Scientist: What is the target?

Colleague: A MoaD/ThiS family protein from a Desulfurococcaceae archaeon, possibly just one domain. The site is largely helical, mixing charged and hydrophobic side chains. Every structure and binding effect here is computed, not measured.

Scientist: The target sequence is: MRVLVKPYSVFRDRLGDEVILEFNENKVMVRDILLRLRVLYDINSTGVKPIVIVGNEIVSEDYIVEGDLVVLYLVPPFSGG

The starting antibody Fv is: VH: EVQLVESGGGLVQPGRSLKLSCLASGSTLSSHYQKWIRQAPGKGLEWVASITGRGTATYYADTVKGRFTISRDNARNTLYLQMTSLRSEDTALYYCAAAGEDPSGELKGFWGPGTVVTVSS VL: EIVLTQSPTTMAASPGEKVTLNCLASSSVDDVTWYQQKSGASPKLWIYGTSNLASGVPNRFSGSGSGTSYSLAISSMEAEDVATYYCLHDGSNGTYTFGAGTKLELK

Predicted complex (target, then binder):
Amino acid sequence: MRVLVKPYSVFRDRLGDEVILEFNENKVMVRDILLRLRVLYDINSTGVKPIVIVGNEIVSEDYIVEGDLVVLYLVPPFSGG
Amino acid sequence: EVQLVESGGGLVQPGRSLKLSCLASGSTLSSHYQKWIRQAPGKGLEWVASITGRGTATYYADTVKGRFTISRDNARNTLYLQMTSLRSEDTALYYCAAAGEDPSGELKGFWGPGTVVTVSS
Amino acid sequence: EIVLTQSPTTMAASPGEKVTLNCLASSSVDDVTWYQQKSGASPKLWIYGTSNLASGVPNRFSGSGSGTSYSLAISSMEAEDVATYYCLHDGSNGTYTFGAGTKLELK
């Protein structure tokens, strides 16, 4: 599976315009995607917990994404914080 | 595979300055978070400093704040640690470290062999 | 400020024994990372996200925990597992904290 991560606001300072993550599995929990971003790009140091959007829906960390390519948006909880 | 190589260590007197470098090869880490970690002889690991992949934020351990500056040159794939006002307590093996993905997409840590800094009269 | 306390400081195990190394946080944390360091070598990322094995880590290793109490376990000790193991936490303020390490020896 490949995950195309599109960050907004403070998360762009960490990820730039977008990043691609690669996973061996075809089913990946959002928690594991966020963990990969934490380790590779230090998104935890922003102090802001992201809102995660997949397929036009806000999803929880327990959400499982499936397929060969998944697009995931990282959004701060509110404008201004 | 990514390889990290530190350089610039040596023997210096207290109060002097030293600049460490860490060259990454085999792949680019220009978007990846990087850090300096040190280990005094016979002691455990101590985090020193970190920098975001784009260089927009830097973080320091309290023991080095105001004396050390982390920076990076992404065009040269190189991480730096500028050390000033060195003390005997800064004597350690200095590692640069990063994380990346191996060819199969599994998460892997990358560490150099370290460069020795000795601060002694 | 988070302090990580590792116990025991030193542990010996015979081949085939189960090993458990502990990491206690001074206050609740969301995650712990583990590093393995063999004598004379650079540390290696071993377990991340509390329970995920890094690339190349044998399946006899596992990680678990939540809140303040975290552990690294080896289901069956092997001679190649002789090393010092460090736990680590990355804070939301961008700081990193290592435990003092547990030295695992062969009995």

Numbering is sequential along each chain, with H: for heavy, L: for light and no prefix for the target. What does proline in place of L:Gly49 do?

Colleague: It is expected to hurt badly. This CDR-L2 glycine only grazes Leu35. Proline packs against it, but the L:Asp30 salt bridge to Arg38 gives way to one from L:Asp31, and H:Tyr33 leaves Tyr41.

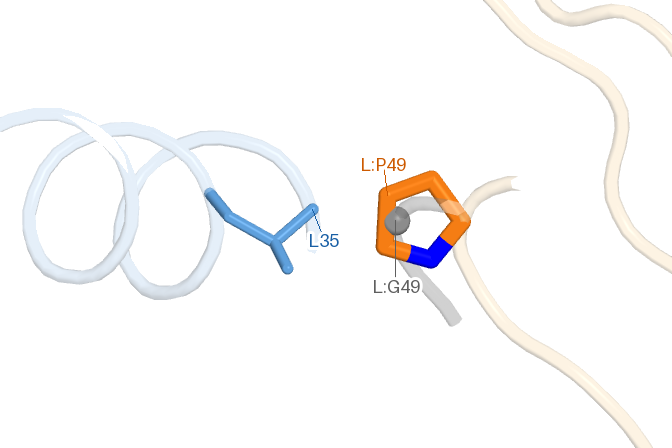
Proline in place of L:Gly49 beside Leu35, with the old side chain gray, the new orange and target residues blue. In every panel, a dashed line is a polar contact in that particular model; the text counts only contacts that most of the models share.

Scientist: And leucine in place of L:Gly49?

Colleague: That too should hurt greatly. Leucine reaches Leu35, Arg38 and Val39, while H:Tyr33 again leaves Tyr41 and H:Tyr59 loses a hydrogen bond to Ser45. Perhaps a side chain here nudges the whole interface out of position.

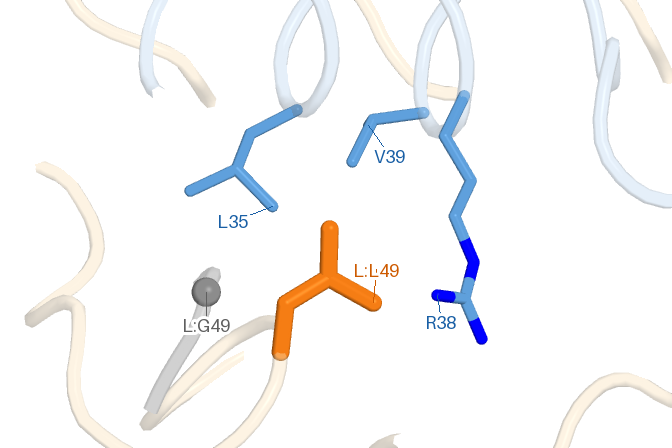
Leucine in place of L:Gly49, with Leu35, Arg38 and Val39.

Scientist: What about serine in place of H:Tyr33?

Colleague: It is expected to help, and joins the parent sequence. In CDR-H1, serine keeps the backbone hydrogen bond to Leu40 but gives up tyrosine's contacts with Tyr41 and Asp42. L:Tyr96 now hydrogen-bonds to Asp42, so the ring may have been crowding that spot.

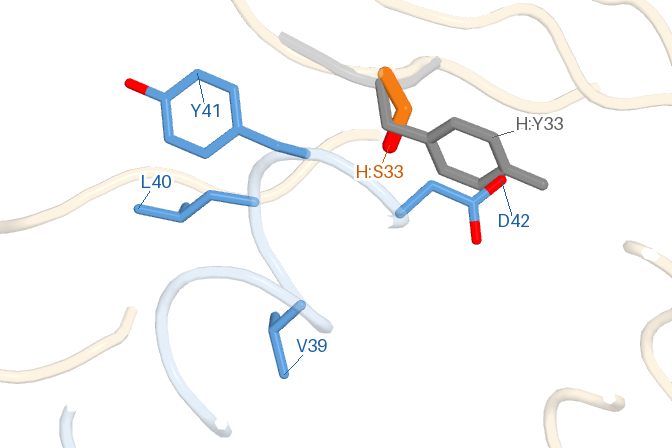
Serine in place of H:Tyr33, with Val39, Leu40, Tyr41 and Asp42.

Scientist: The next round combines glutamate in place of H:Thr52, isoleucine in place of H:Ser104, phenylalanine in place of L:Gly94 and leucine in place of L:Tyr96. What happens?

Colleague: The set is expected to hurt severely. No reliable pose emerges, so the new contacts are unknown. Leucine cannot make tyrosine's hydrogen bond to Asp42, but no single edit can be blamed.

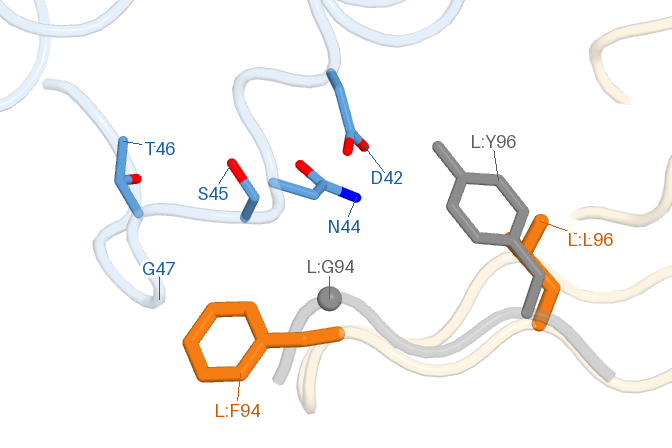
Phenylalanine in place of L:Gly94 and leucine in place of L:Tyr96, with Asp42, Asn44, Ser45 and Gly47.

Scientist: Serine in place of H:Thr52, with serine in place of L:Gly91?

Colleague: The pair should help, and both are carried forward. Threonine rests on Arg14, whereas H:Ser52 merely brushes it and Asp13. L:Ser91 stays marginal to Asn44 and Ser45. These contacts don't explain the gain.

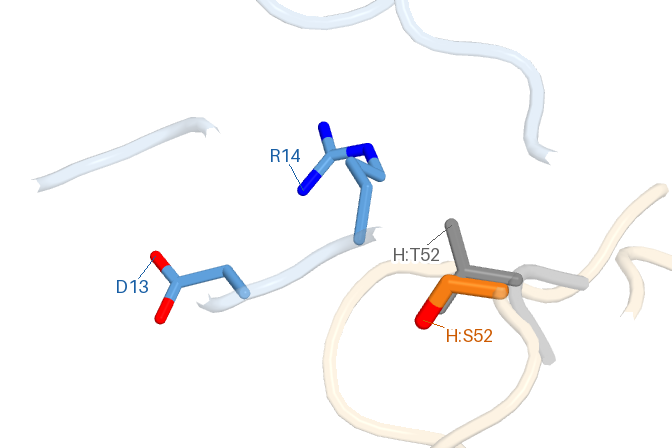
Serine in place of H:Thr52, with Asp13 and Arg14.

Scientist: How about lysine in place of H:Leu107 and glutamate in place of L:Asp31?

Colleague: Together they are expected to hurt. The CDR-H3 leucine lies against Arg36, Val39 and Leu40, while lysine finds no lasting contact. L:Glu31 adds a salt bridge to Arg38, but a positive charge probably suits that greasy, arginine-edged patch poorly.

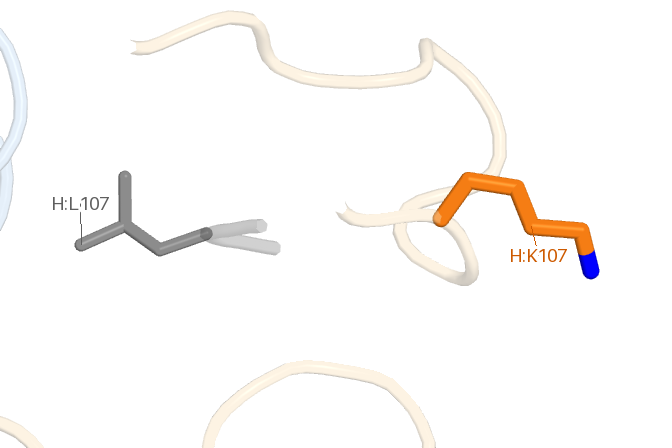
Lysine in place of H:Leu107, with the old binder overlaid on the new pose and no target residue near enough to draw.

Scientist: Take valine in place of H:Ser33, serine in place of H:Arg54, proline in place of H:Gly105 and tyrosine in place of L:Gly49. How do they fare?

Colleague: They are predicted to hurt a great deal. H:Val33 adds packing on Tyr41 and Asp42, H:Ser54 trades contact with Gly16 for a bond to Asp13's backbone, H:Pro105 meets Glu22 through Asn24, and L:Tyr49 covers Leu35, Arg38 and Val39. Yet hydrogen bonds elsewhere to Tyr41, Glu22 and Asn24 vanish. Replacing L:Gly49 is a suspect, given the earlier rounds.

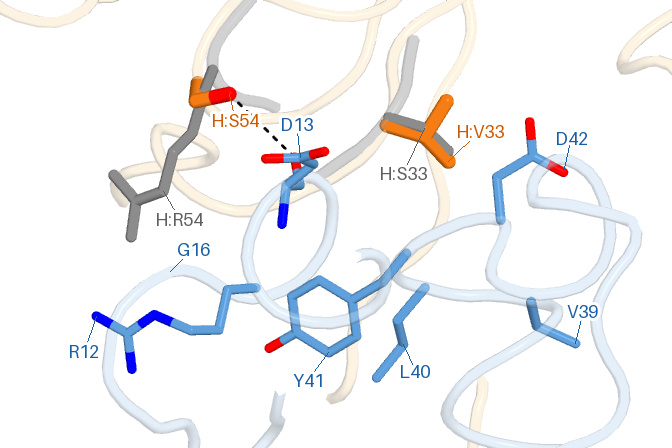
Valine in place of H:Ser33 and serine in place of H:Arg54, with Asp13, Gly16, Leu40, Tyr41 and Asp42.

Scientist: And asparagine in place of H:Ser31, serine in place of H:Tyr59, alanine in place of L:Gly49 and alanine in place of L:Ser91?

Colleague: Expect these to hurt heavily. H:Asn31 gains packing on Tyr41, L:Ala49 on Leu35, and L:Ala91 changes little. H:Ser59 appears too short for tyrosine's hydrogen bonds to Arg14 and Ser45. That loss and the missing glycine are both plausible causes.

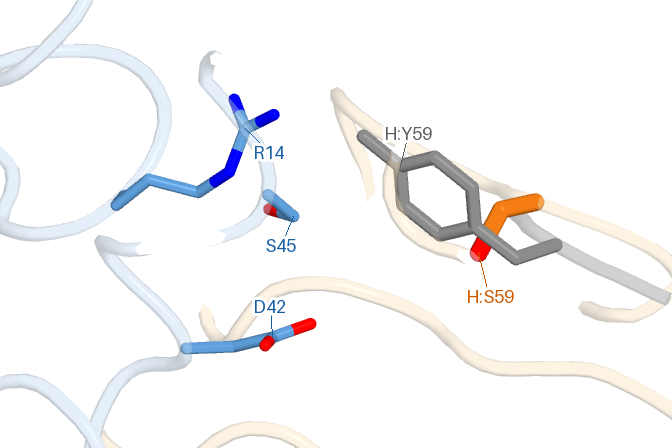
Serine in place of H:Tyr59, with Arg14, Asp42 and Ser45.

Scientist: What of glutamine in place of H:Gly105, isoleucine in place of H:Leu107, phenylalanine in place of L:Tyr48 and glutamate in place of L:Asp90?

Colleague: This combination is expected to hurt. H:Gln105 adds contact with Glu22 and L:Phe48 keeps the packing on Leu35 and Val39, but H:Ile107 loses Val39. L:Glu90 retains the Arg38 salt bridge without the backbone hydrogen bonds to Arg38 and Asn44. Shape may matter as much as chemical class.

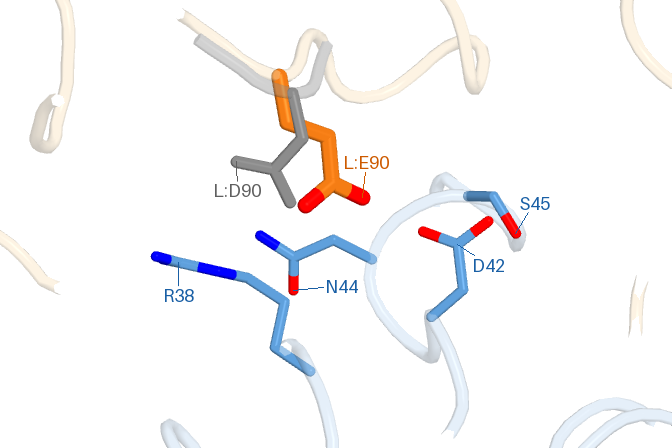
Glutamate in place of L:Asp90, with Arg38, Asp42, Asn44 and Ser45.

Scientist: Now asparagine in place of H:Ser31, glycine in place of H:Glu106, histidine in place of L:Asn52 and arginine in place of L:Tyr96?

Colleague: These are expected to help, and all enter the parent sequence. Where asparagine hardly reached, L:His52 hydrogen-bonds to Asp32 and packs on Leu35. L:Arg96 turns a hydrogen bond with Asp42 into a salt bridge. Both heavy-chain positions remain peripheral. The light-chain edits suit those acidic residues, though neither is tested alone.

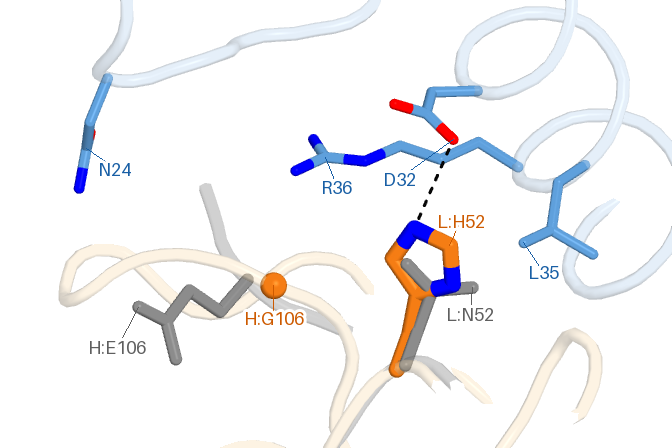
Histidine in place of L:Asn52 and glycine in place of H:Glu106, with Asn24, Asp32, Leu35 and Arg36.

Scientist: Isoleucine in place of H:Asn31?

Colleague: Little change is expected, and the parent sequence stands. Isoleucine packs on Tyr41, which asparagine only skims, but this edge contact seems to add little.

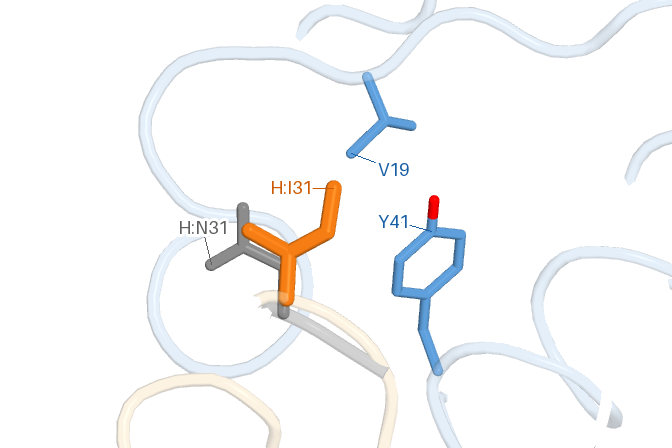
Isoleucine in place of H:Asn31, with Val19 and Tyr41.

Scientist: Proline in place of H:Leu107?

Colleague: That edit should hurt. Proline keeps Arg36 and Val39 but loses Leu40, and H:Ser33 loosens its hold on Leu40 and Tyr41. Leucine apparently fills this patch better.

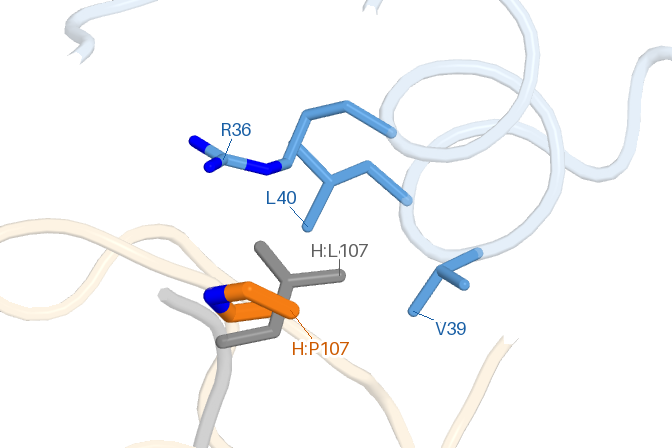
Proline in place of H:Leu107, with Arg36, Val39 and Leu40.

Scientist: Glutamine in place of H:Ser52, with asparagine in place of L:Arg96?

Colleague: The predicted effect is about neutral, so neither is kept. L:Asn96 loses the Asp42 salt bridge, while the longer H:Gln52 packs on Arg14 and hydrogen-bonds to Asp42. One may compensate for the other.

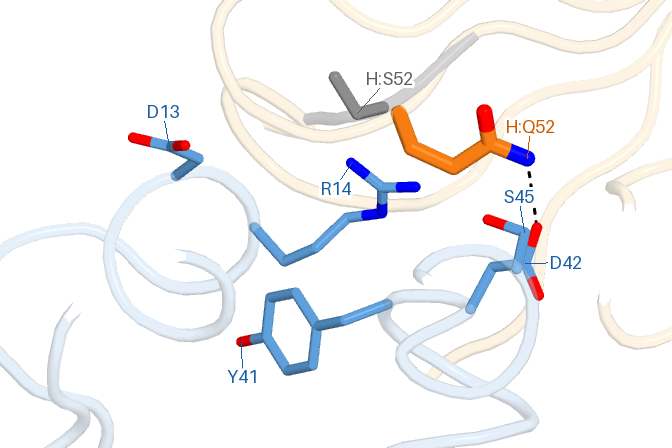
Glutamine in place of H:Ser52, with Asp13, Arg14, Tyr41, Asp42 and Ser45.

Scientist: And glycine in place of H:Ser52?

Colleague: It should neither help nor hurt, and serine stays. Its faint contact with Asp13 and Arg14 disappears, suggesting it contributes little.

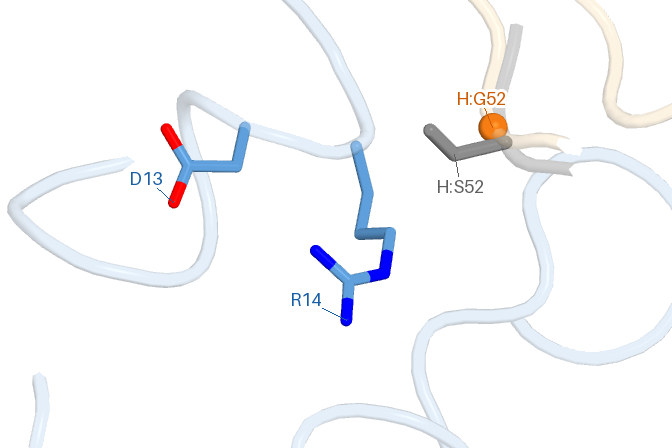
Glycine in place of H:Ser52, with Asp13 and Arg14.

Scientist: What about lysine in place of H:Arg54 and phenylalanine in place of L:Ser92?

Colleague: The pair is expected to hurt. Lysine loses arginine's packing on Asp13. Phenylalanine keeps the backbone bond to Gly47 and packs there and on Asn44, but L:Asp30 and L:Asp90 lose bonds to Arg38. A new L:Asp31 salt bridge seemingly cannot make up for this.

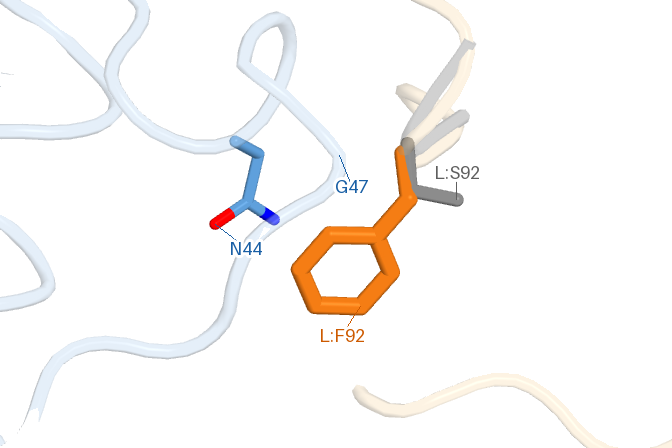
Phenylalanine in place of L:Ser92, with Asn44 and Gly47.

Scientist: Serine in place of H:Glu101, with phenylalanine in place of L:Asp90?

Colleague: They are predicted to hurt sharply. Serine gives up the Arg36 salt bridge and contacts with Leu21 and Glu22. Phenylalanine removes a like charge near Asp42, but offers only packing where aspartate bonded to Arg38 and Asn44. Leaving the arginines without these acids is the likely cost.

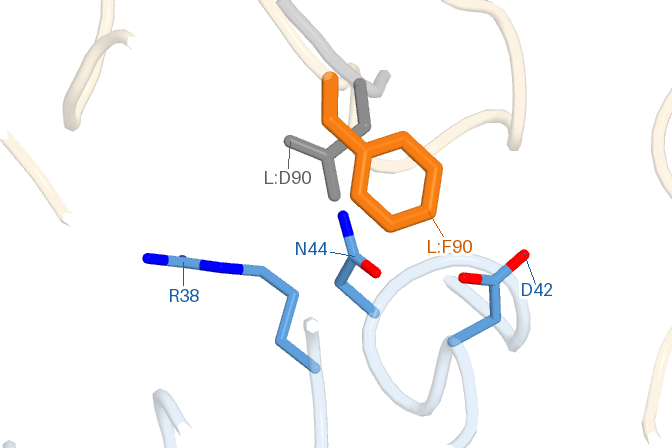
Phenylalanine in place of L:Asp90, with Arg38, Asp42 and Asn44.

Scientist: Which design comes out best?

Colleague: The parent sequence carrying H:Asn31, H:Ser33, H:Ser52, H:Gly106, L:His52, L:Ser91 and L:Arg96. It is expected to bind far better than the start, with a confidently modelled interface: VH: EVQLVESGGGLVQPGRSLKLSCLASGSTLSNHSQKWIRQAPGKGLEWVASISGRGTATYYADTVKGRFTISRDNARNTLYLQMTSLRSEDTALYYCAAAGEDPSGGLKGFWGPGTVVTVSS VL: EIVLTQSPTTMAASPGEKVTLNCLASSSVDDVTWYQQKSGASPKLWIYGTSHLASGVPNRFSGSGSGTSYSLAISSMEAEDVATYYCLHDSSNGTRTFGAGTKLELK

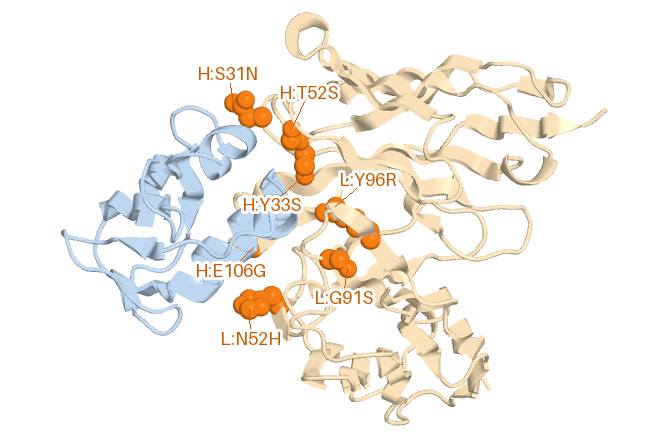
The whole final complex, target pale blue and binder pale orange, with side chains that differ from the start as orange spheres.

Scientist: So what does this target want from a binder?

Colleague: The predictions favor acids facing its arginines: H:Glu101 at Arg36, and L:Asp30 and L:Asp90 at Arg38. They favor hydrophobic cover for Leu35, Val39 and Leu40 from H:Leu107 and L:Tyr48, and a small H:Ser33 bonding to Leu40's backbone. Polar partners complete the site: L:His52 for Asp32, H:Tyr59 for Arg14 and Ser45, and L:Arg96 or perhaps another hydrogen-bond donor for Asp42. H:Asn31 and H:Ser52 look tolerant. The predictions argue against replacing L:Gly49 or H:Leu107, removing those acids, or gaining packing at the expense of established polar bonds.